# Fitting a nanobody to a Saprospira grandis repeat domain

This site asks a binder to cover a largely nonpolar patch of strands while accommodating the charged side chains around it. Valine, alanine and glycine offer low relief, tryptophan adds bulk, and a nearby arginine and lysine are costly to bury without polar partners. The target is a conserved repeat domain protein from Saprospira grandis, and the binder is a 113-residue nanobody (VHH). All structures and binding outcomes here are model predictions, and none comes from an assay.

Target sequence: MQDSSIVVKMEKPRNAAAPTAFTPNNDGNNDRFFIQGDEKVEQVLVFRVYDRWGELVYEGVDLDPNDPQQGWDGSFKGKPMNSGVYAWYAEVLYIDGETAVIKGAVNLLR

Starting nanobody: QVQLQESGGGLVQAGGSLRLSCAASGNKDDLILMGWYRQAPGKEREFVAAIIDTGITDYADSVKGRFTISRDNAKNTVYLQMNSLKPEDTAVYYCASIISGYWGQGTQVTVSS

Computed backbone of the complex, before any changes:
């Protein structure tokens, strides 16, 4: 947005993100991969994780941000997935009613 | 829309080296996770290596220790350094944006015995 001669106060940035790595080894730390957000994030409408071939290995819908139990435990069809890089995609709903798509990658470490 | 252009393929004797390049353009989110795949005649396409924009890498077992994937985020270019090449590495090599599902047109690598 181009400011002319008067500083217009902007709303604080709306931040939703995910970690770049997690360690699903059941030690109580970083065992789950989930969407995190600030107070402007109302809901995660969809959250998907894909393997190196583009196969869907996790999907959640209508999730709460910042809730590890509403995230991926690093397994698919009852089996732990291998260490490596995975792609993820999420659609996030903000408290003002707007939505955004965010996406990235995560390193699963065992 | 993502656009990918591979280069650097060619003919090389076994034991030699090649460096492939993949010039990429598009939405930066679609370029976060980039990879190299290869397909030999009569075979299925197989995974070779992948790299996240943070520099974290992943490799197929068949190329570990011989191939190195890297990237230059300022140039939106991904590289595959292939050392100790073997005749079984002969294939068309494809660059891919894994998140977006887009592929380049491929570059031929031929390793003679």
């Amino acid at each position: 947005m181009q400011d002319s001669s008067i500083v217009v106060k902007m709303e604080k940035p709306r931040n939703a993100a995910a970690p770049t790595a997690f360690t699903p080894n059941n030690d109580g730390n970083n065992d789950r991969f989930f969407i995190q957000g600030d107070e402007k994030v109302e809901q995660v409408l969809v959250f998907r994780v894909y393997d190196r071939w583009g196969e869907l290995v996790y999907e959640g819908v209508d999730l709460d941000p910042n809730d590890p139990q509403q995230g991926w435990d690093g397994s698919f069809k009852g089996k732990p997935m291998n260490s490596g890089v995975y792609a993820w995609y999420a659609e996030v709903l903000y408290i003002d009613g707007e939505t955004a798509v965010i996406k990235g990658a995560v390193n699963l470490l065992r | 829309q993502v656009q990918l252009q591979e280069s650097g393929g060619g003919l090389v004797q076994a034991g030699g080296s090649l460096r492939l390049s993949c010039a990429a353009s598009g939405n930066k989110d679609d370029l976060i996770l980039m990879g190299w795949y290869r397909q030999a005649p009569g075979k299925e396409r197989e995974f070779v290596a992948a790299i996240i924009d943070t520099g974290i890498t992943d490799y197929a077992d068949s190329v570990k220790g011989r191939f190195t994937i890297s990237r230059d985020n300022a140039k939106n270019t991904v590289y595959l350094q292939m050392n100790s090449l073997k005749p079984e590495d002969t294939a068309v090599y494809y660059c891919a944006s894994i998140i977006s599902g887009y592929w380049g047109q491929g570059t031929q690598v031929t390793v003679s015995s």

Numbering is sequential along each chain, not by an antibody scheme. Substitutions are always in the binder. Each step modifies the baseline, the best design so far, and is compared with it.

At the start, binder Asp30 forms a salt bridge with target Lys103, and binder Asp58 with target Arg52. Between them, the binder's leucine and isoleucines cover the strands, while its framework Tyr37 and Phe47 meet target Arg52 and Trp53.

## 1. I52L and I99L

Ile52 in CDR2 rests on target Val85 and Ala105, and Ile99 in CDR3 on target Lys103 and Gly104. The double leucine variant is predicted to underperform the baseline in binding. It cannot be placed reliably on the target. Hydrophobicity is preserved, so altered branching at either position may be responsible.

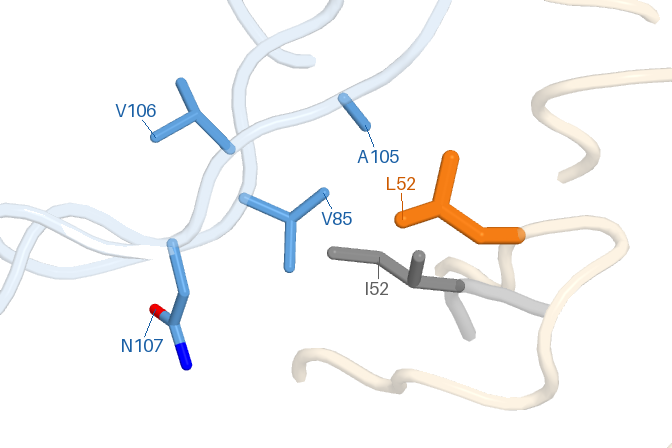
I52L, with the old side chain in gray, the new one in orange, and target Val85, Ala105, Val106 and Asn107 in blue. Only one of the repeated predictions is pictured each time, with dashes for its possible hydrogen bonds; the text follows the consensus of the predictions, so the two can differ.

## 2. I98G

Ile98 in CDR3 only grazes target Asp51 and Arg52. I98G greatly weakens predicted binding and leaves the docking uncertain. Such light contacts do not explain the loss, but the isoleucine may support the loop's shape.

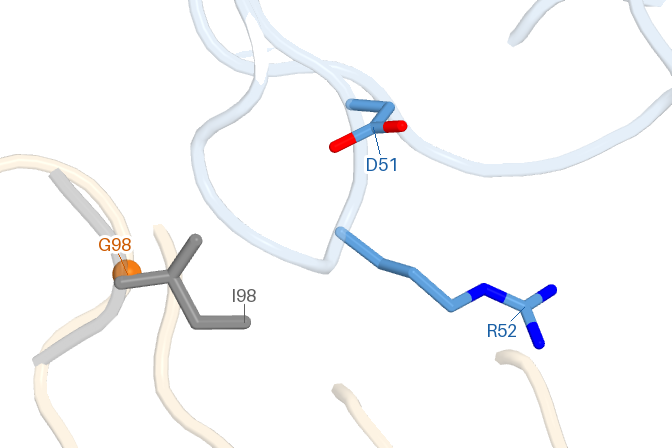
I98G overlaid on the earlier design's pose, near target Asp51 and Arg52.

## 3. I56G

Ile56 in CDR2 lies against target Asn107. In the I56G variant, predicted recognition improves, and this design becomes the baseline. Gly56 just brushes target Val85 and Asn107, and binder Asp29 loosens its contact with target Lys103. Removing a greasy side chain from beside a polar amide may help CDR2 settle.

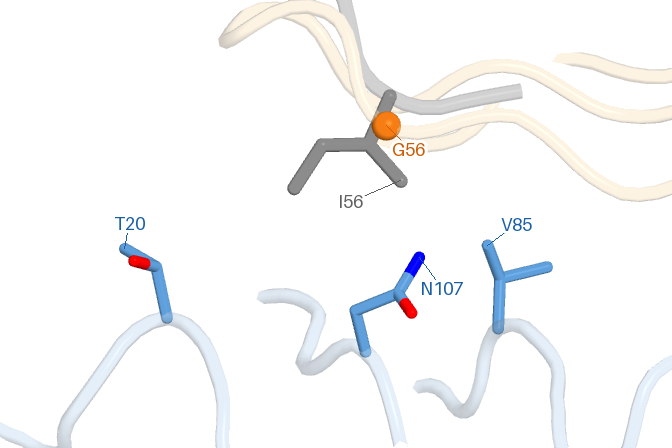
I56G with target Thr20, Val85 and Asn107.

## 4. I99F

Ile99 now rests on target Gly104. I99F decreases predicted affinity. The ring reaches target Ala87, Trp88 and Lys103, and binder Ile32 gains contact with Lys103, but binder Leu33 leaves target Ala105. The added bulk may disturb neighbouring packing.

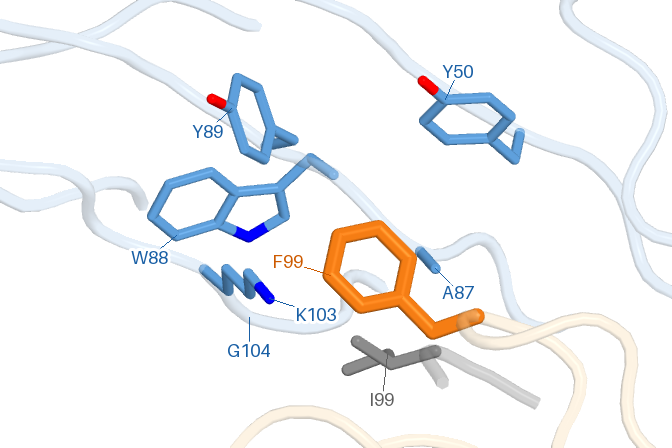
I99F with target Ala87, Trp88, Lys103 and Gly104.

## 5. I98E and I99F

Ile98 skims target Asp51 and Arg52, while Ile99 covers target Gly104. The modelled interface after both substitutions is much less stable, with no dependable binding geometry. I99F alone costs less, so the glutamate probably adds damage, even with an arginine nearby.

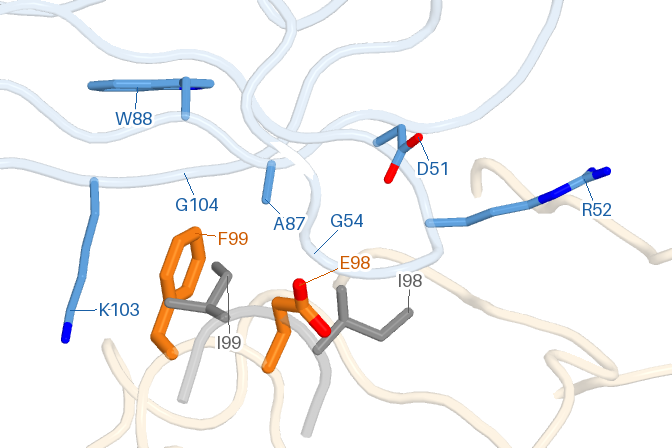
I98E and I99F with target Asp51, Arg52, Ala87, Trp88, Lys103 and Gly104.

## 6. I32L and D58H

Ile32 in CDR1 contacts target Gly104. Asp58 in CDR2 pairs with target Arg52, touches Gly84 and Val85, and hydrogen-bonds to the Val85 backbone. Following these substitutions, the predicted complex is far less stable. Its arrangement is unresolved. Losing the salt bridge is a plausible cause, though the leucine could contribute.

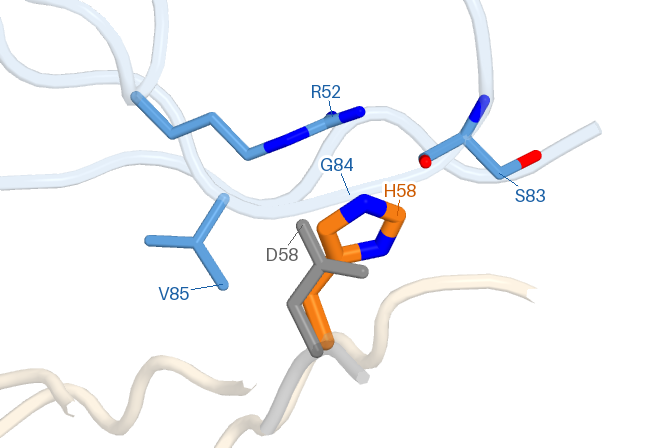
D58H with target Arg52, Ser83, Gly84 and Val85.

## 7. L33V and I98F

Leu33 in CDR1 spans target Val85, Ala87 and Ala105, and Ile98 sits at the edge of target Asp51 and Arg52. This variant is predicted to bind far more weakly than the baseline. No trustworthy pose emerges, and shorter reach at 33 cannot be separated from greater bulk at 98.

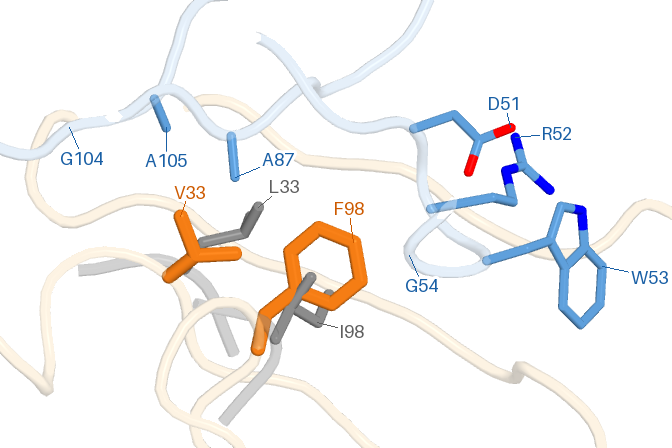
L33V and I98F with target Asp51, Arg52, Ala87 and Ala105.

## 8. D30Q and D58S

Asp30 in CDR1 pairs with target Lys103, and Asp58 with target Arg52. Together, D30Q and D58S sharply weaken predicted binding. The binder's placement becomes doubtful. Both replacements are polar but neutral, suggesting that charge matters at one or both sites.

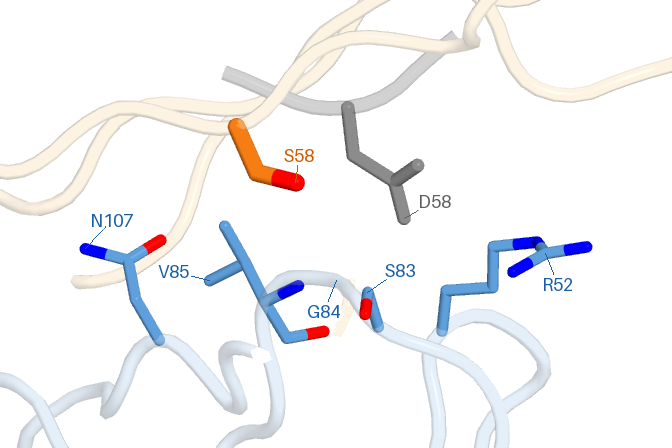
D58S with target Arg52, Gly84 and Val85.

## 9. I98W

Ile98 makes only marginal contact with target Asp51 and Arg52. In the I98W variant, predicted recognition is much poorer, and no clear docking remains. Since glycine and tryptophan each lose on their own, this position probably needs something close to isoleucine's size and shape.

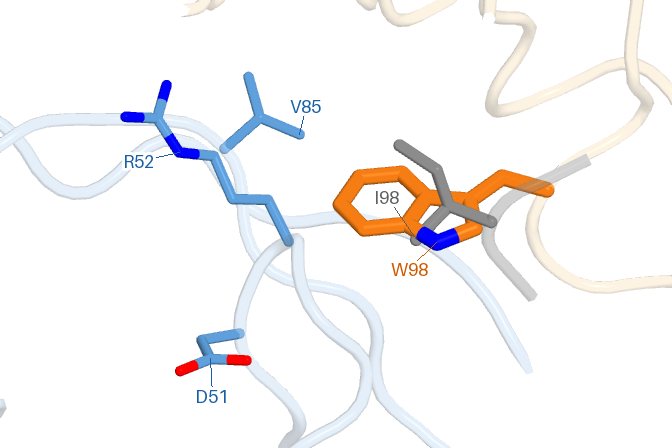
I98W with target Asp51, Arg52 and Val85.

## 10. D58S and Y59G

Asp58 engages target Arg52, Gly84 and Val85, while its CDR2 neighbour Tyr59 brushes Arg52. The two substitutions greatly decrease predicted affinity. The model finds no convincing placement. The missing salt bridge may again matter, but glycine could also loosen the binder's local structure.

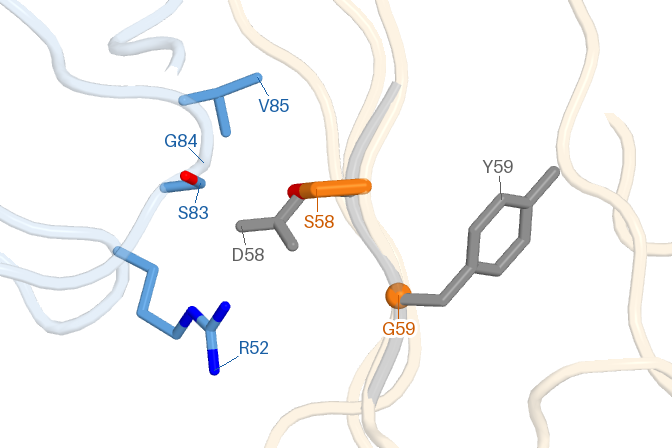
D58S and Y59G overlaid on the earlier design's pose, with target Arg52, Gly84 and Val85.

## 11. D30Y and I32T

Asp30 pairs with target Lys103, and Ile32 lies on target Gly104. After these substitutions, the modelled interface is much less stable and poorly defined. Tyrosine cannot supply the negative charge, which may account for the loss, although threonine's share is unknown.

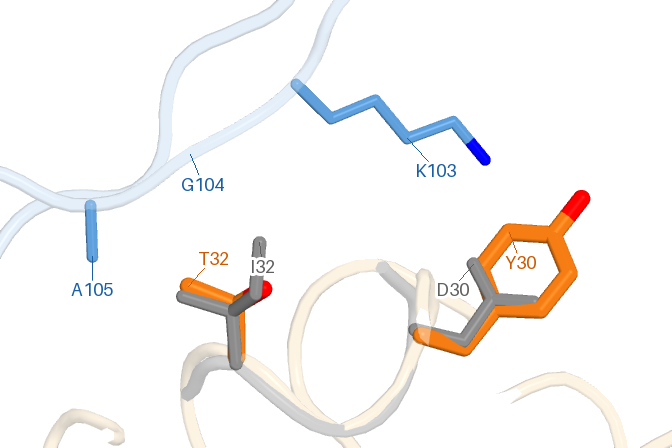
D30Y and I32T overlaid on the earlier design's pose, with target Lys103, Gly104 and Ala105.

## 12. T57E and I99Y

Thr57 in CDR2 lightly touches target Val85 and Asn107, and Ile99 rests on target Gly104. Following the substitutions, the predicted complex is far less stable. Glu57 only grazes Val85. Tyr99 contacts target Ala87, Trp88, Lys103 and Gly104, hydrogen-bonding to the backbones of Trp88 and Gly104. As with I99F, binder Leu33 loses target Ala105. Ring bulk or the new charge may outweigh the added contacts.

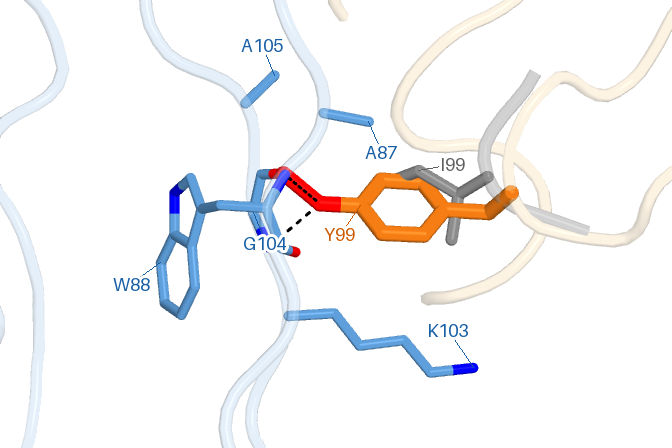
I99Y with target Ala87, Trp88, Lys103, Gly104 and Ala105.

## 13. D30G

Asp30 forms the salt bridge to target Lys103. The D30G variant is predicted to fall far short of the baseline in binding, and its pose is unreliable. This isolates position 30. All its tested replacements remove the charge, pointing to the salt bridge, though glycine may also loosen CDR1.

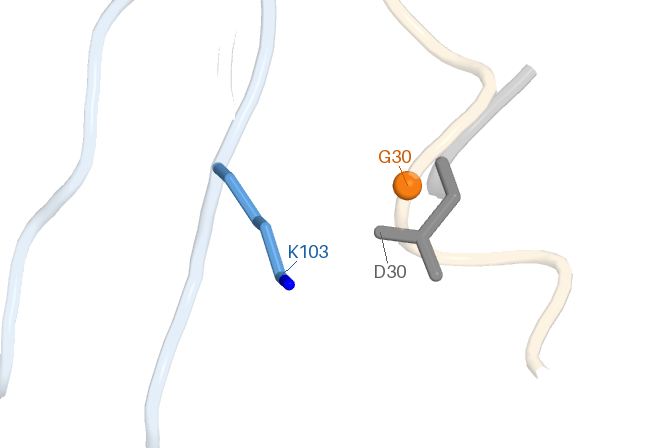
D30G with target Lys103.

## 14. L33Y

Leu33 covers target Val85, Ala87 and Ala105. L33Y leaves predicted binding about unchanged, so the baseline stays. Tyr33 contacts target Arg52, Val85, Tyr86 and Ala87 and hydrogen-bonds to the Val85 backbone. Binder Asp58 stops packing on Val85, and binder Ile99 on target Gly104, so gains and losses may cancel.

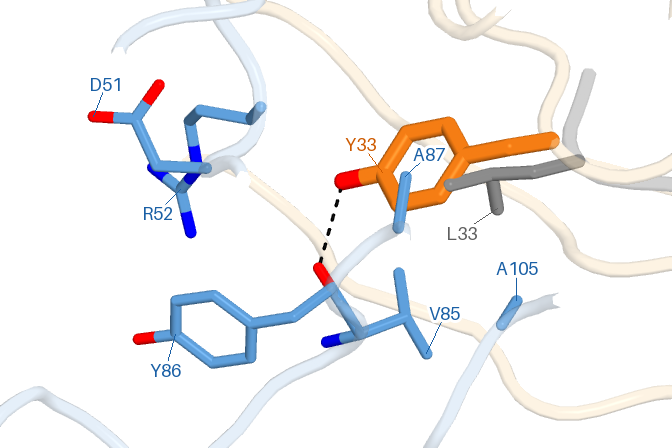
L33Y with target Arg52, Val85, Tyr86, Ala87 and Ala105.

## 15. L33Y and I52T

Leu33 lies on target Val85, Ala87 and Ala105, while binder Ile52 spans target Val85, Ala105, Val106 and Asn107. Predicted recognition improves in this variant, which becomes the baseline. Tyr33 repeats its step 14 contacts, and Thr52 keeps Val85 and Ala105. Binder Ile32 gains target Lys103, while Asp58 and Ile99 give up some packing. Because L33Y alone is neutral, threonine appears to supply the gain in this setting, perhaps by leaving room for the ring.

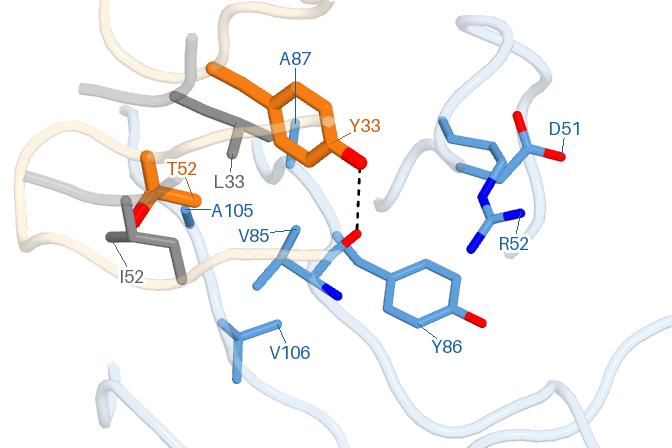
L33Y and I52T with target Arg52, Val85, Tyr86, Ala87 and Ala105.

## 16. D29S and Y33V

Asp29 in CDR1 grazes target Lys103. Tyr33 contacts target Arg52 and Val85 through Ala87, with its hydrogen bond to the Val85 backbone. The substitutions decrease predicted affinity. Ser29 remains marginal, Val33 touches target Val85, Ala87 and Ala105, and binder Asp58 regains Val85. Losing tyrosine's reach and hydrogen bond is the likelier cause, though it is not isolated.

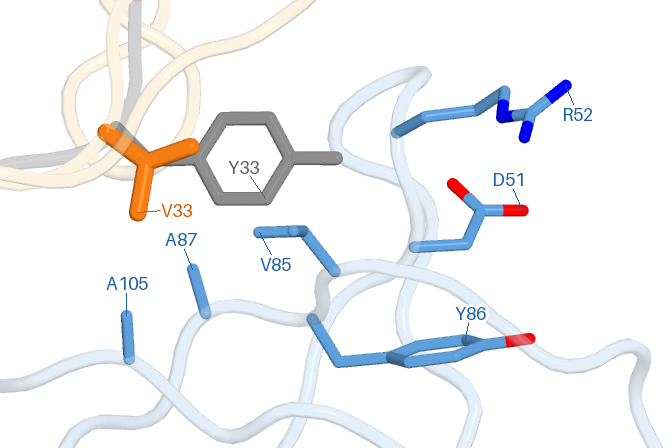
Y33V with target Arg52, Val85, Tyr86, Ala87 and Ala105.

## 17. D29G and I32A

Asp29 brushes target Lys103, and Ile32 contacts target Lys103, Gly104 and Ala105. The modelled interface after these substitutions is more stable, and both are kept. Gly29 stays peripheral, Ala32 touches only Gly104, and binder Tyr33 gains Ala105. Smaller side chains may let CDR1 sit closer, but neither substitution can be credited alone.

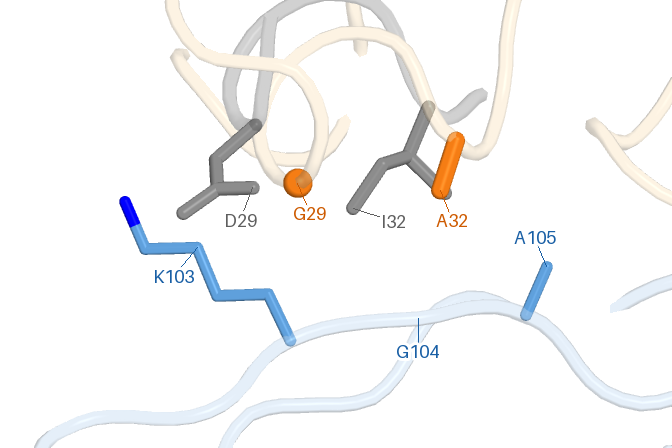
D29G and I32A with target Lys103, Gly104 and Ala105.

## The resulting design

The step 17 design is the best overall, carrying D29G, I32A, L33Y, I52T and I56G. It is predicted to bind far better than the starting nanobody, with a confidently modelled interface.

Final nanobody: QVQLQESGGGLVQAGGSLRLSCAASGNKGDLAYMGWYRQAPGKEREFVAAITDTGGTDYADSVKGRFTISRDNAKNTVYLQMNSLKPEDTAVYYCASIISGYWGQGTQVTVSS

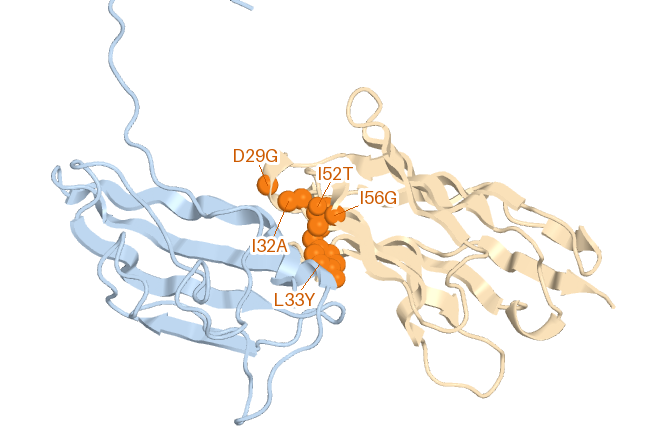
The final complex, with the target in pale blue, the binder in pale orange, and side chains that differ from the start as orange spheres.

## What this target wants from a binder

The predictions favor acidic partners for the target's basic residues: binder Asp30 for Lys103 and Asp58 for Arg52. The evidence is firmer for Asp30, since Asp58 is never changed alone. Binder Tyr37 hydrogen-bonds to the target Arg52 backbone and, with Phe47, covers Trp53, though neither is tested by substitution.

Over the strands, the predictions favor binder Tyr33, which spans target Val85 to Ala87 and bonds to the backbone, combined with a compact Thr52. Around them they prefer small residues: Gly56, and Gly29 together with Ala32.

In CDR3 they favor Ile98 against target Arg52, and Ile99 against target Ala87, Lys103 and Gly104. They argue against drastic size changes at 98, aromatic rings at 99, and removing either salt bridge. Extra contacts alone do not make a better predicted binder on this shallow surface.